# Designing a minibinder against PTS lactose/cellobiose transporter subunit IIA

The target is PTS lactose/cellobiose transporter subunit IIA from Holdemania filiformis.

Target sequence: MNEFESFIINVIAYSGESKKFSVQALAAAKRGEFAEAENWLKKSHDSLKTANTNSFELMQKEVGSESFKVSLLMVHALDHLSSAEEKMESTEELIELLKIIDQKWKGEKNNA

Starting binder: MSVEEAAEELFEKFLEEVRKGNVDIDELVEEIVERARNSKKFAREMLRLLFKKMSDGDGSREEWKFVLKAARALLYLLRN

Folding the sequences together gives this model.
Amino acid sequence: MNEFESFIINVIAYSGESKKFSVQALAAAKRGEFAEAENWLKKSHDSLKTANTNSFELMQKEVGSESFKVSLLMVHALDHLSSAEEKMESTEELIELLKIIDQKWKGEKNNA
Amino acid sequence: MSVEEAAEELFEKFLEEVRKGNVDIDELVEEIVERARNSKKFAREMLRLLFKKMSDGDGSREEWKFVLKAARALLYLLRN
């Protein structure tokens, strides 16, 4: 398997893994388990970091070659990465809102 | 100023703007693409800088969003 095929496979695989961890993070936050949610978010972030570190070192070395060819599969792999990043960011925002709601709800009970 | 130096100068300028915030990442990407349309050498050097930044794994979320969007746009521009 050549290195460009490995790039595409790795980016897609780690992007999918990140999305799954983001889903787990939101599920934990909905149960009020915010420490668990943060642990899942860290795993989501680490999956994307691994995809970036391993895959783009190869690409930065190859892109300067006049014979370097871009395929739509490379663009598609970046679409998967972008989708995973957007999912992770949206999940983080939702979790932060859930924390705020939880704090206000507890604060209202205490003031009653 | 060489094409490589011009790409590096713009790359560092835009990273700094992203770090400061209050910037429209899509506008920065559009400027990169416009310059890349006029120079394939610029496009390749900018891609090299973007991929290096992505592989280093150091930076804010906004920096990652910028570099990812810019890299995707340039890959799309350079596709056959």

Every structure here is computed, and each reported effect reflects how a prediction model rates the interface, with nothing measured in the lab.

## Leu47→Met/Phe51→Gln/Tyr76→Ala

This mutant comes out far behind the starting design in the prediction, and the model cannot place it reliably. In the starting binder's third helix, Leu47 rests on the target's Val63, while Phe51 covers the target's Phe56, Met59, Gln60 and Val63. The binder's Tyr76 only grazes the target. Putting polar glutamine on a greasy patch is a plausible culprit, though the three changes cannot be separated.

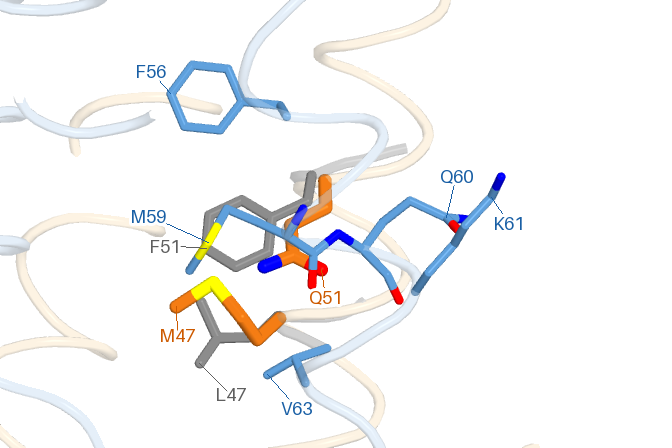
Phe51→Gln and Leu47→Met laid onto the earlier pose, with old side chains in gray, new ones in orange, and target residues, including Phe56, Met59 and Val63, in blue. In every panel, a dashed line is a polar contact in that particular model; the text counts only contacts that most of the models share.

## Leu75→Ala

Leu75→Ala is predicted to improve binding and becomes the working design. The leucine, in the binder's fourth helix, lay against the target's Val70 and Leu78, which alanine only brushes. Some neighboring contacts disappear, but the binder's Phe51 gains the target's Met74, and its Arg44 forms a salt bridge with the target's Glu66. Removing bulk may let the helices settle more comfortably.

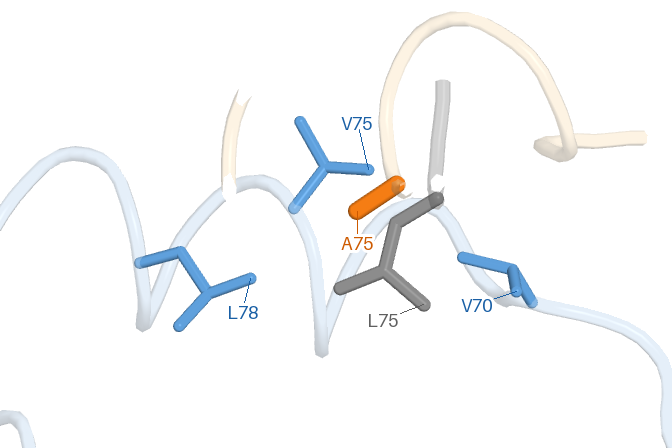
Leu75→Ala beside the target's Val70, Val75 and Leu78.

## Phe51→Val/Met54→Ile/Ala71→Gly

Together, these changes are predicted to impair binding severely, leaving no dependable pose. The binder's Phe51 and Met54 both lay on the target's Phe56, while its Ala71 skimmed the target's Leu78. Valine has much less reach than phenylalanine, and all three replacements are less suited to a helix, so both packing and fold may suffer.

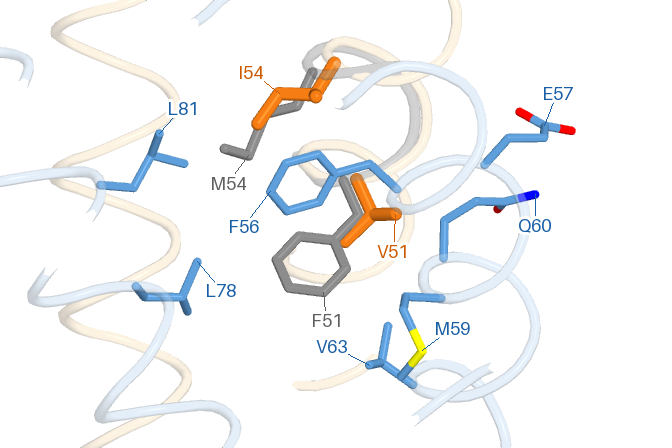
Phe51→Val and Met54→Ile laid onto the earlier pose, near the target's Phe56, Met59, Val63 and Leu78.

## Arg44→Lys/Ser55→Ala/Arg79→Leu

The prediction puts this mutant ahead, and all three changes carry forward. Near the binder's tail, Leu79 keeps arginine's contacts with the target's Leu72 and Val75 and adds Val70. Ala55 stays against the target's Phe56 and Glu57 without serine's hydrogen bond, while Lys44 gives up the salt bridge to the target's Glu66. Better hydrophobic matching may outweigh the lost polar bonds, but no change is tested alone.

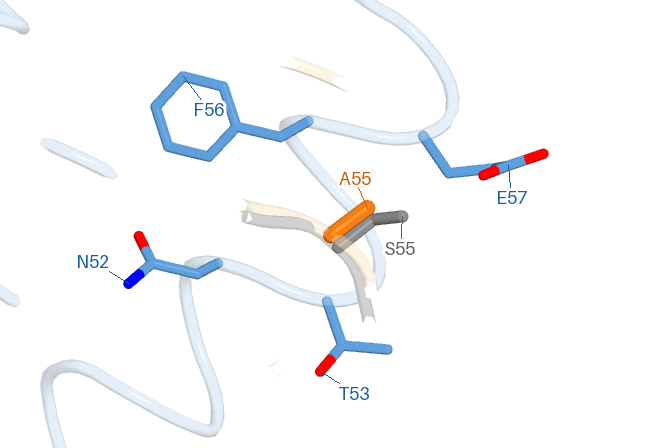
Ser55→Ala beside the target's Phe56 and Glu57.

## Phe51→Tyr

Phe51→Tyr falls behind the working design in the prediction. The ring still meets the target's Phe56, Met59, Gln60, Val63 and Met74, but loses its Leu78. Tyrosine adds only a hydroxyl, which suggests this mostly nonpolar site accommodates a polar tip poorly.

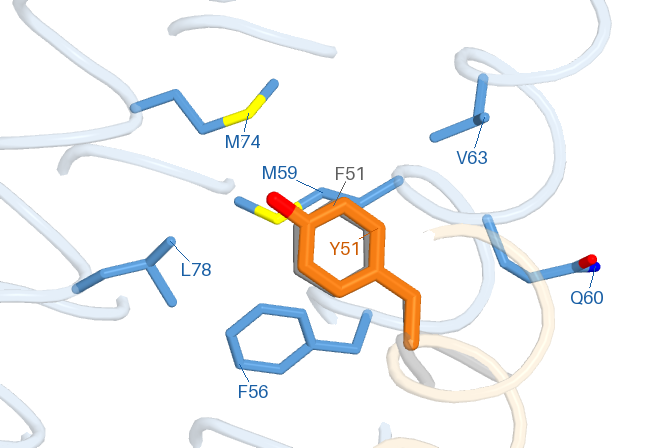
Phe51→Tyr among the target's Phe56, Met59, Val63, Met74 and Leu78.

## Leu47→Trp

Leu47→Trp is predicted to impair binding. Leucine sat on the target's Val63 and Phe68, and tryptophan reaches further, to Val70, Met74 and Leu78. However, the binder's Arg48 stops packing against the target's Gln60 and Val63, and its Phe51 also loses Gln60. The large ring seems to gain contacts at its neighbors' expense.

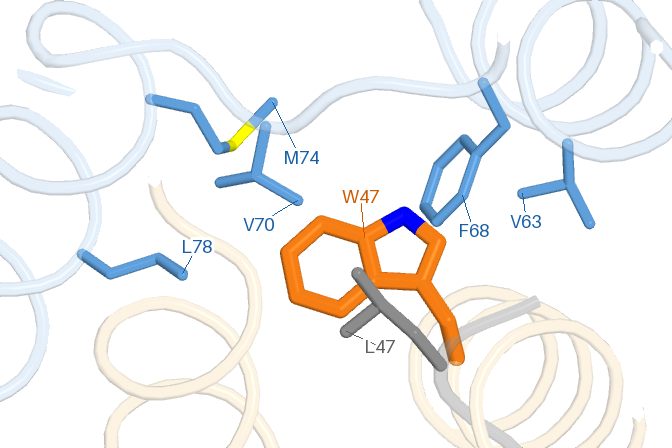
Leu47→Trp with the target's Val63, Phe68, Val70, Met74 and Leu78.

## Lys52→Trp/Met54→Val/Leu79→Gln

This combination comes out far behind in the prediction, although the contacts change little. Trp52 still touches the target's Gln60, Val54 keeps its Phe56 and adds its Asn52, and Gln79 retains leucine's partners. The binder's Arg72 does lose the target's Leu78. A polar amide among nonpolar side chains could be costly, but the contacts do not explain so large a drop.

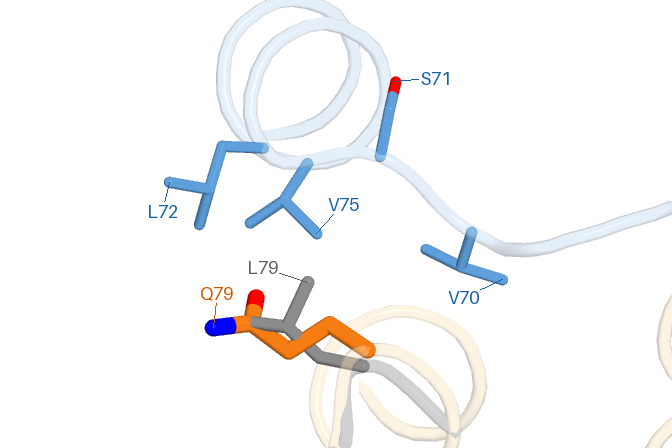
Leu79→Gln beside the target's Val70, Leu72 and Val75.

## Leu47→Arg/Arg61→His/Arg72→Gln

A large loss of binding is predicted, and the model finds no trustworthy pose. In the binder's fourth helix, Arg61 paired with the target's Glu85 and Glu92, and Arg72 with its Asp79. The mutant replaces both with essentially neutral residues and puts a charge where leucine met the target's Val63 and Phe68. Any of these could contribute.

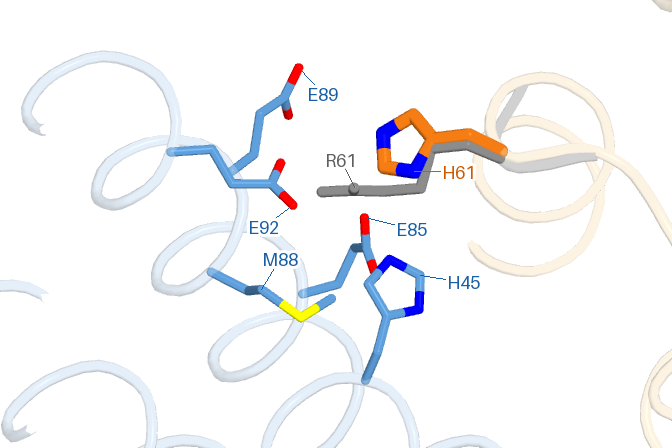
Arg61→His laid onto the earlier pose, near the target's Glu85, Glu89 and Glu92.

## Arg72→Tyr

Arg72→Tyr lands far behind in the prediction. Tyrosine lies against the target's Val75, Leu78 and Asp79, but cannot replace arginine's salt bridge to Asp79. The binder's Tyr76 also loses its hydrogen bond to that aspartate, and its Arg61 loses the target's Glu85. Extra packing appears to be a poor substitute for charge pairing here.

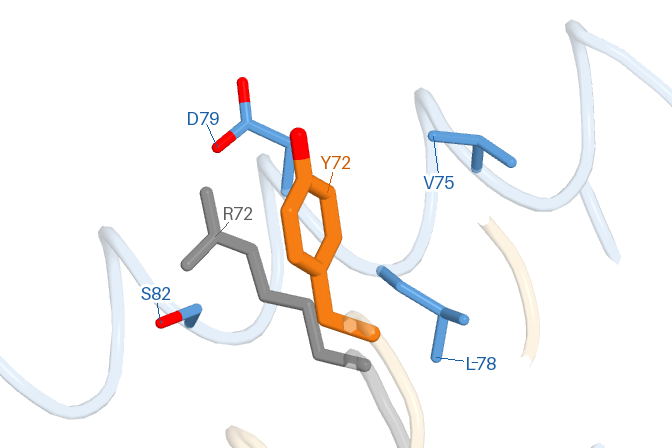
Arg72→Tyr facing the target's Val75, Leu78 and Asp79.

## Glu17→Met/Tyr76→Arg/Leu78→Met

These changes are predicted to improve binding, and all three enter the working design. Arg76 replaces tyrosine's packing and hydrogen bond with a salt bridge to the target's Asp79, joining the binder's Arg72 there. Met78 rests on the target's Val70 as leucine did, and position 17, in the binder's first helix, makes no steady contact either way. The binder's Lys44 also gains the target's Val63 and a hydrogen bond to its Ser65 backbone. The new charge pair is an appealing explanation, though it is not isolated.

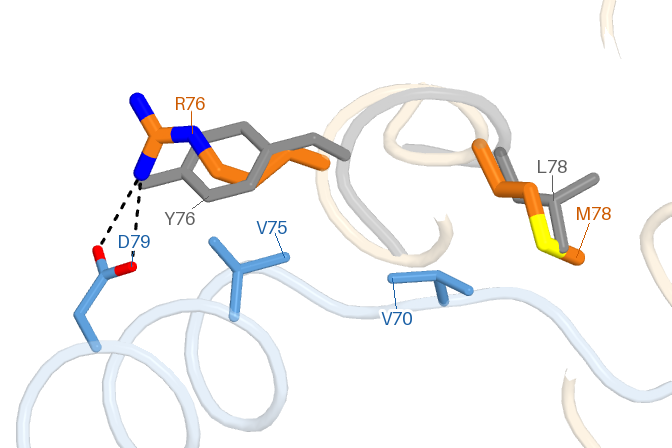
Tyr76→Arg and Leu78→Met near the target's Val70, Val75 and Asp79.

## Trp64→Tyr

Trp64→Tyr comes out level in the prediction, so the working design keeps tryptophan. That ring, in the binder's fourth helix, lies against the target's Lys49, Leu81 and Glu85 and hydrogen-bonds to Glu85. Tyrosine keeps touching Glu85 but bonds to the target's Asn52 instead, apparently an even trade.

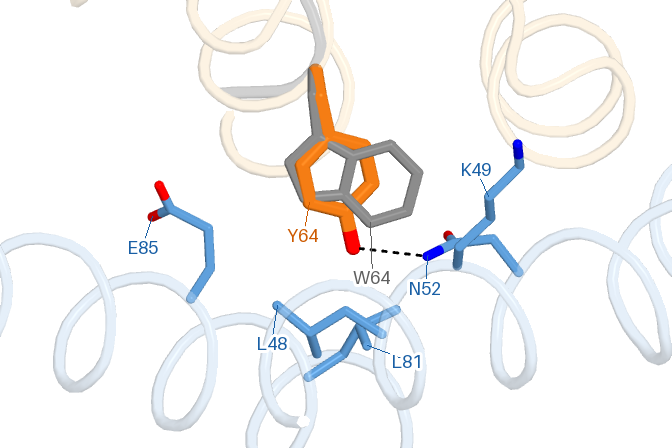
Trp64→Tyr among the target's Lys49, Asn52, Leu81 and Glu85.

## Leu47→Val

Leu47→Val is predicted to impair binding sharply. Valine keeps the target's Val63 but falls short of its Phe68, and the binder's Arg48 loses a hydrogen bond to the target's Gln60. With tryptophan also behind, this site appears to need leucine's intermediate size and shape.

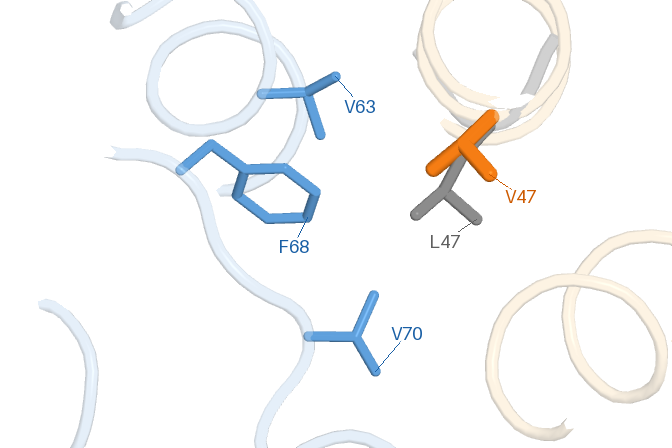
Leu47→Val beside the target's Val63, Phe68 and Val70.

## Arg48→Lys/Lys52→Leu/Gly57→Pro

Predicted binding is essentially unchanged, and the mutant is set aside. Lys48 still lies on the target's Gln60 and Val63, without arginine's hydrogen bond, and Leu52 keeps lysine's contact with Gln60. Pro57, in a binder loop, only grazes the target's Lys49, as glycine did. These positions seem fairly tolerant, although opposing effects could cancel.

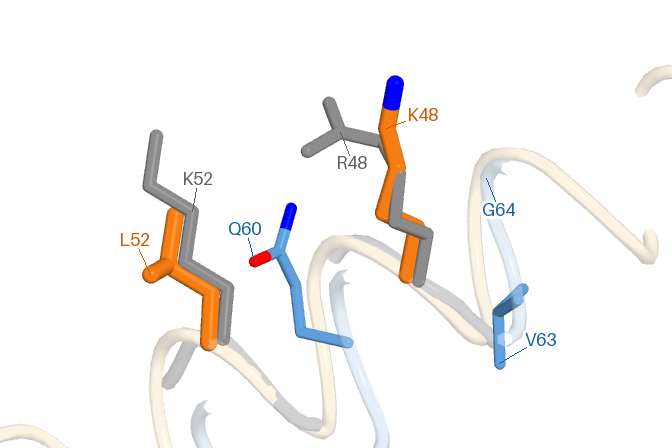
Arg48→Lys and Lys52→Leu near the target's Gln60 and Val63.

## Arg48→Ser/Phe51→Tyr/Arg61→Tyr

The prediction places this mutant far behind. Tyr51 again misses the target's Leu78, and Ser48 hydrogen-bonds to the target's Gln60 but no longer packs against it. Tyr61 touches the target's His45, Glu85 and Met88 and hydrogen-bonds to Glu85, at the cost of arginine's salt bridges. The drop exceeds that for Phe51→Tyr in an earlier design, so the other changes probably add harm.

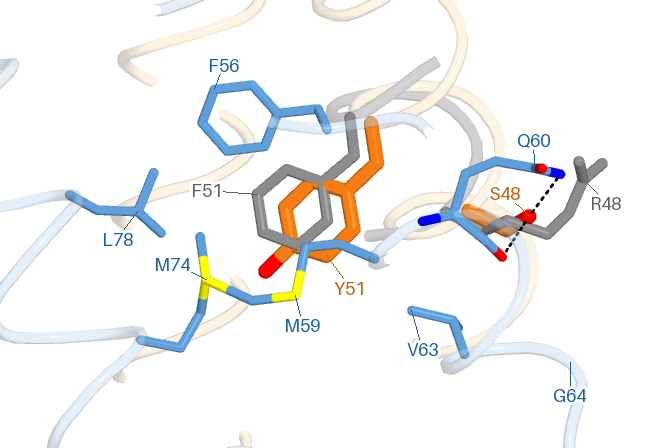
Phe51→Tyr and Arg48→Ser with the target's Phe56, Gln60, Val63 and Leu78.

## Val3→Pro/Ile25→Leu/Trp64→Tyr

This mutant is predicted to bind about as well as the working design and is not adopted. Tyr64 again hydrogen-bonds to the target's Asn52. Positions 3 and 25, in the binder's first two helices, have no steady target contact before or after, and seem to add little to the tyrosine's neutral effect.

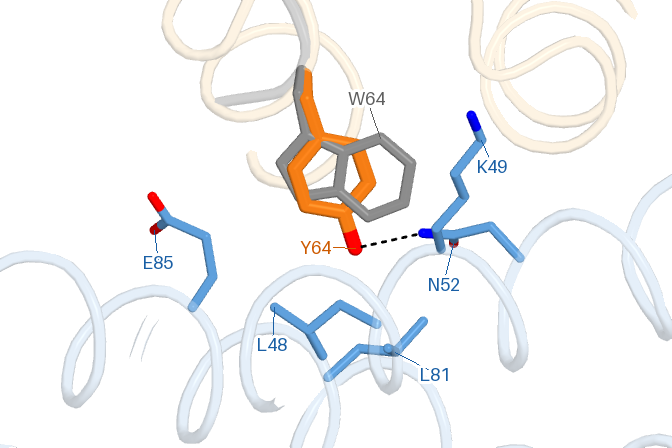
Trp64→Tyr near the target's Lys49, Asn52, Leu81 and Glu85.

## Trp64→Tyr/Arg72→Lys/Leu79→Ala

Predicted binding suffers badly with this set. Tyr64 was neutral alone, so suspicion falls on the other changes. Lys72 preserves the salt bridge to the target's Asp79 and adds a hydrogen bond to its Ser82, whereas Ala79 loses the target's Ser71 and Val75. The binder's Lys44, Leu47 and Arg48 also shed contacts. A looser tail may be responsible, but lysine cannot be cleared.

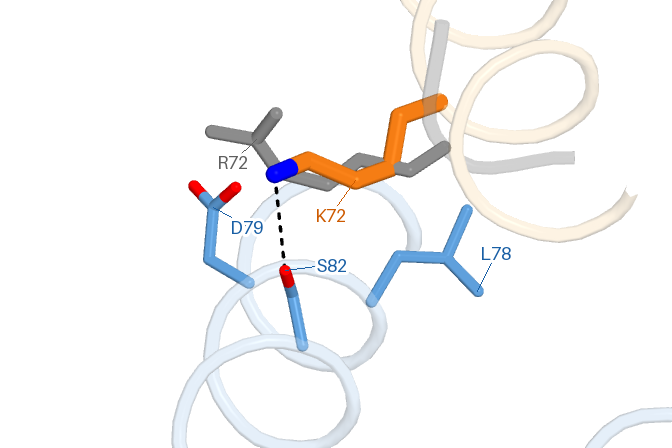
Arg72→Lys facing the target's Leu78, Asp79 and Ser82.

## Trp64→Ile

Trp64→Ile comes out behind in the prediction. Isoleucine makes no steady target contact, giving up tryptophan's packing and its hydrogen bond to the target's Glu85. Since tyrosine is tolerated, this position likely needs a far-reaching ring with a polar group.

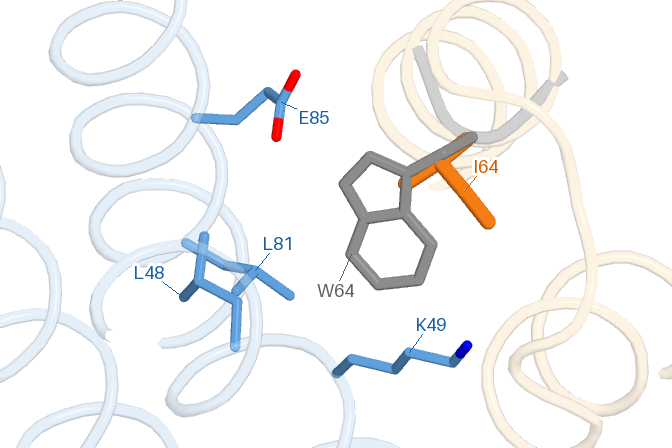
Trp64→Ile near the target's Lys49, Leu81 and Glu85.

## The final design

The best design carries Glu17→Met/Arg44→Lys/Ser55→Ala/Leu75→Ala/Tyr76→Arg/Leu78→Met/Arg79→Leu. It comes out far ahead of the start in the prediction, with a confidently modelled interface.

Final binder: MSVEEAAEELFEKFLEMVRKGNVDIDELVEEIVERARNSKKFAKEMLRLLFKKMADGDGSREEWKFVLKAARALARLMLN

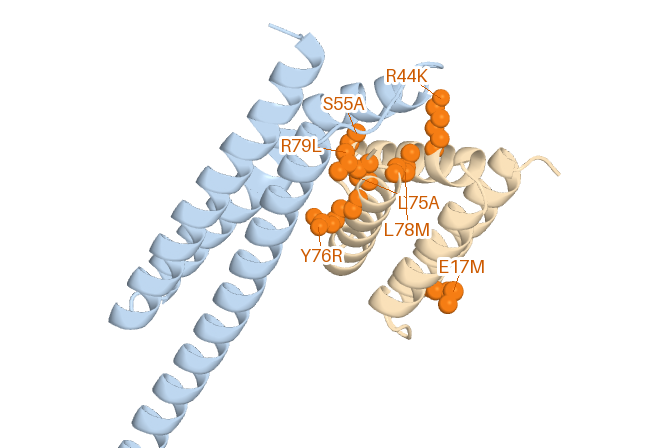
The final complex, with the target in pale blue, the binder in pale orange, and side chains that differ from the start as orange spheres.

## What this target wants

The predictions favor closely fitted nonpolar side chains on the binder's third helix: Phe51 on the target's patch around Phe56, Met59, Met74 and Leu78, and Leu47 on its Val63 and Phe68. Toward the binder's tail, they favor a small alanine at 75 and, with evidence only from combined changes, leucine at 79 against the target's Val70, Leu72 and Val75.

Along the binder's fourth helix, the favored designs offer positive charge to an acidic stretch. Arg72 and Arg76 pair with the target's Asp79, Arg61 with its Glu85 and Glu92, and the untested Lys65 with its Glu89. Binder position 64 suits either tryptophan or tyrosine.

The clearest things to avoid in the binder, by these predictions, are a polar tip at 51, a much larger or smaller side chain at 47, trading the charge at 72 for a ring, and a short aliphatic residue at 64.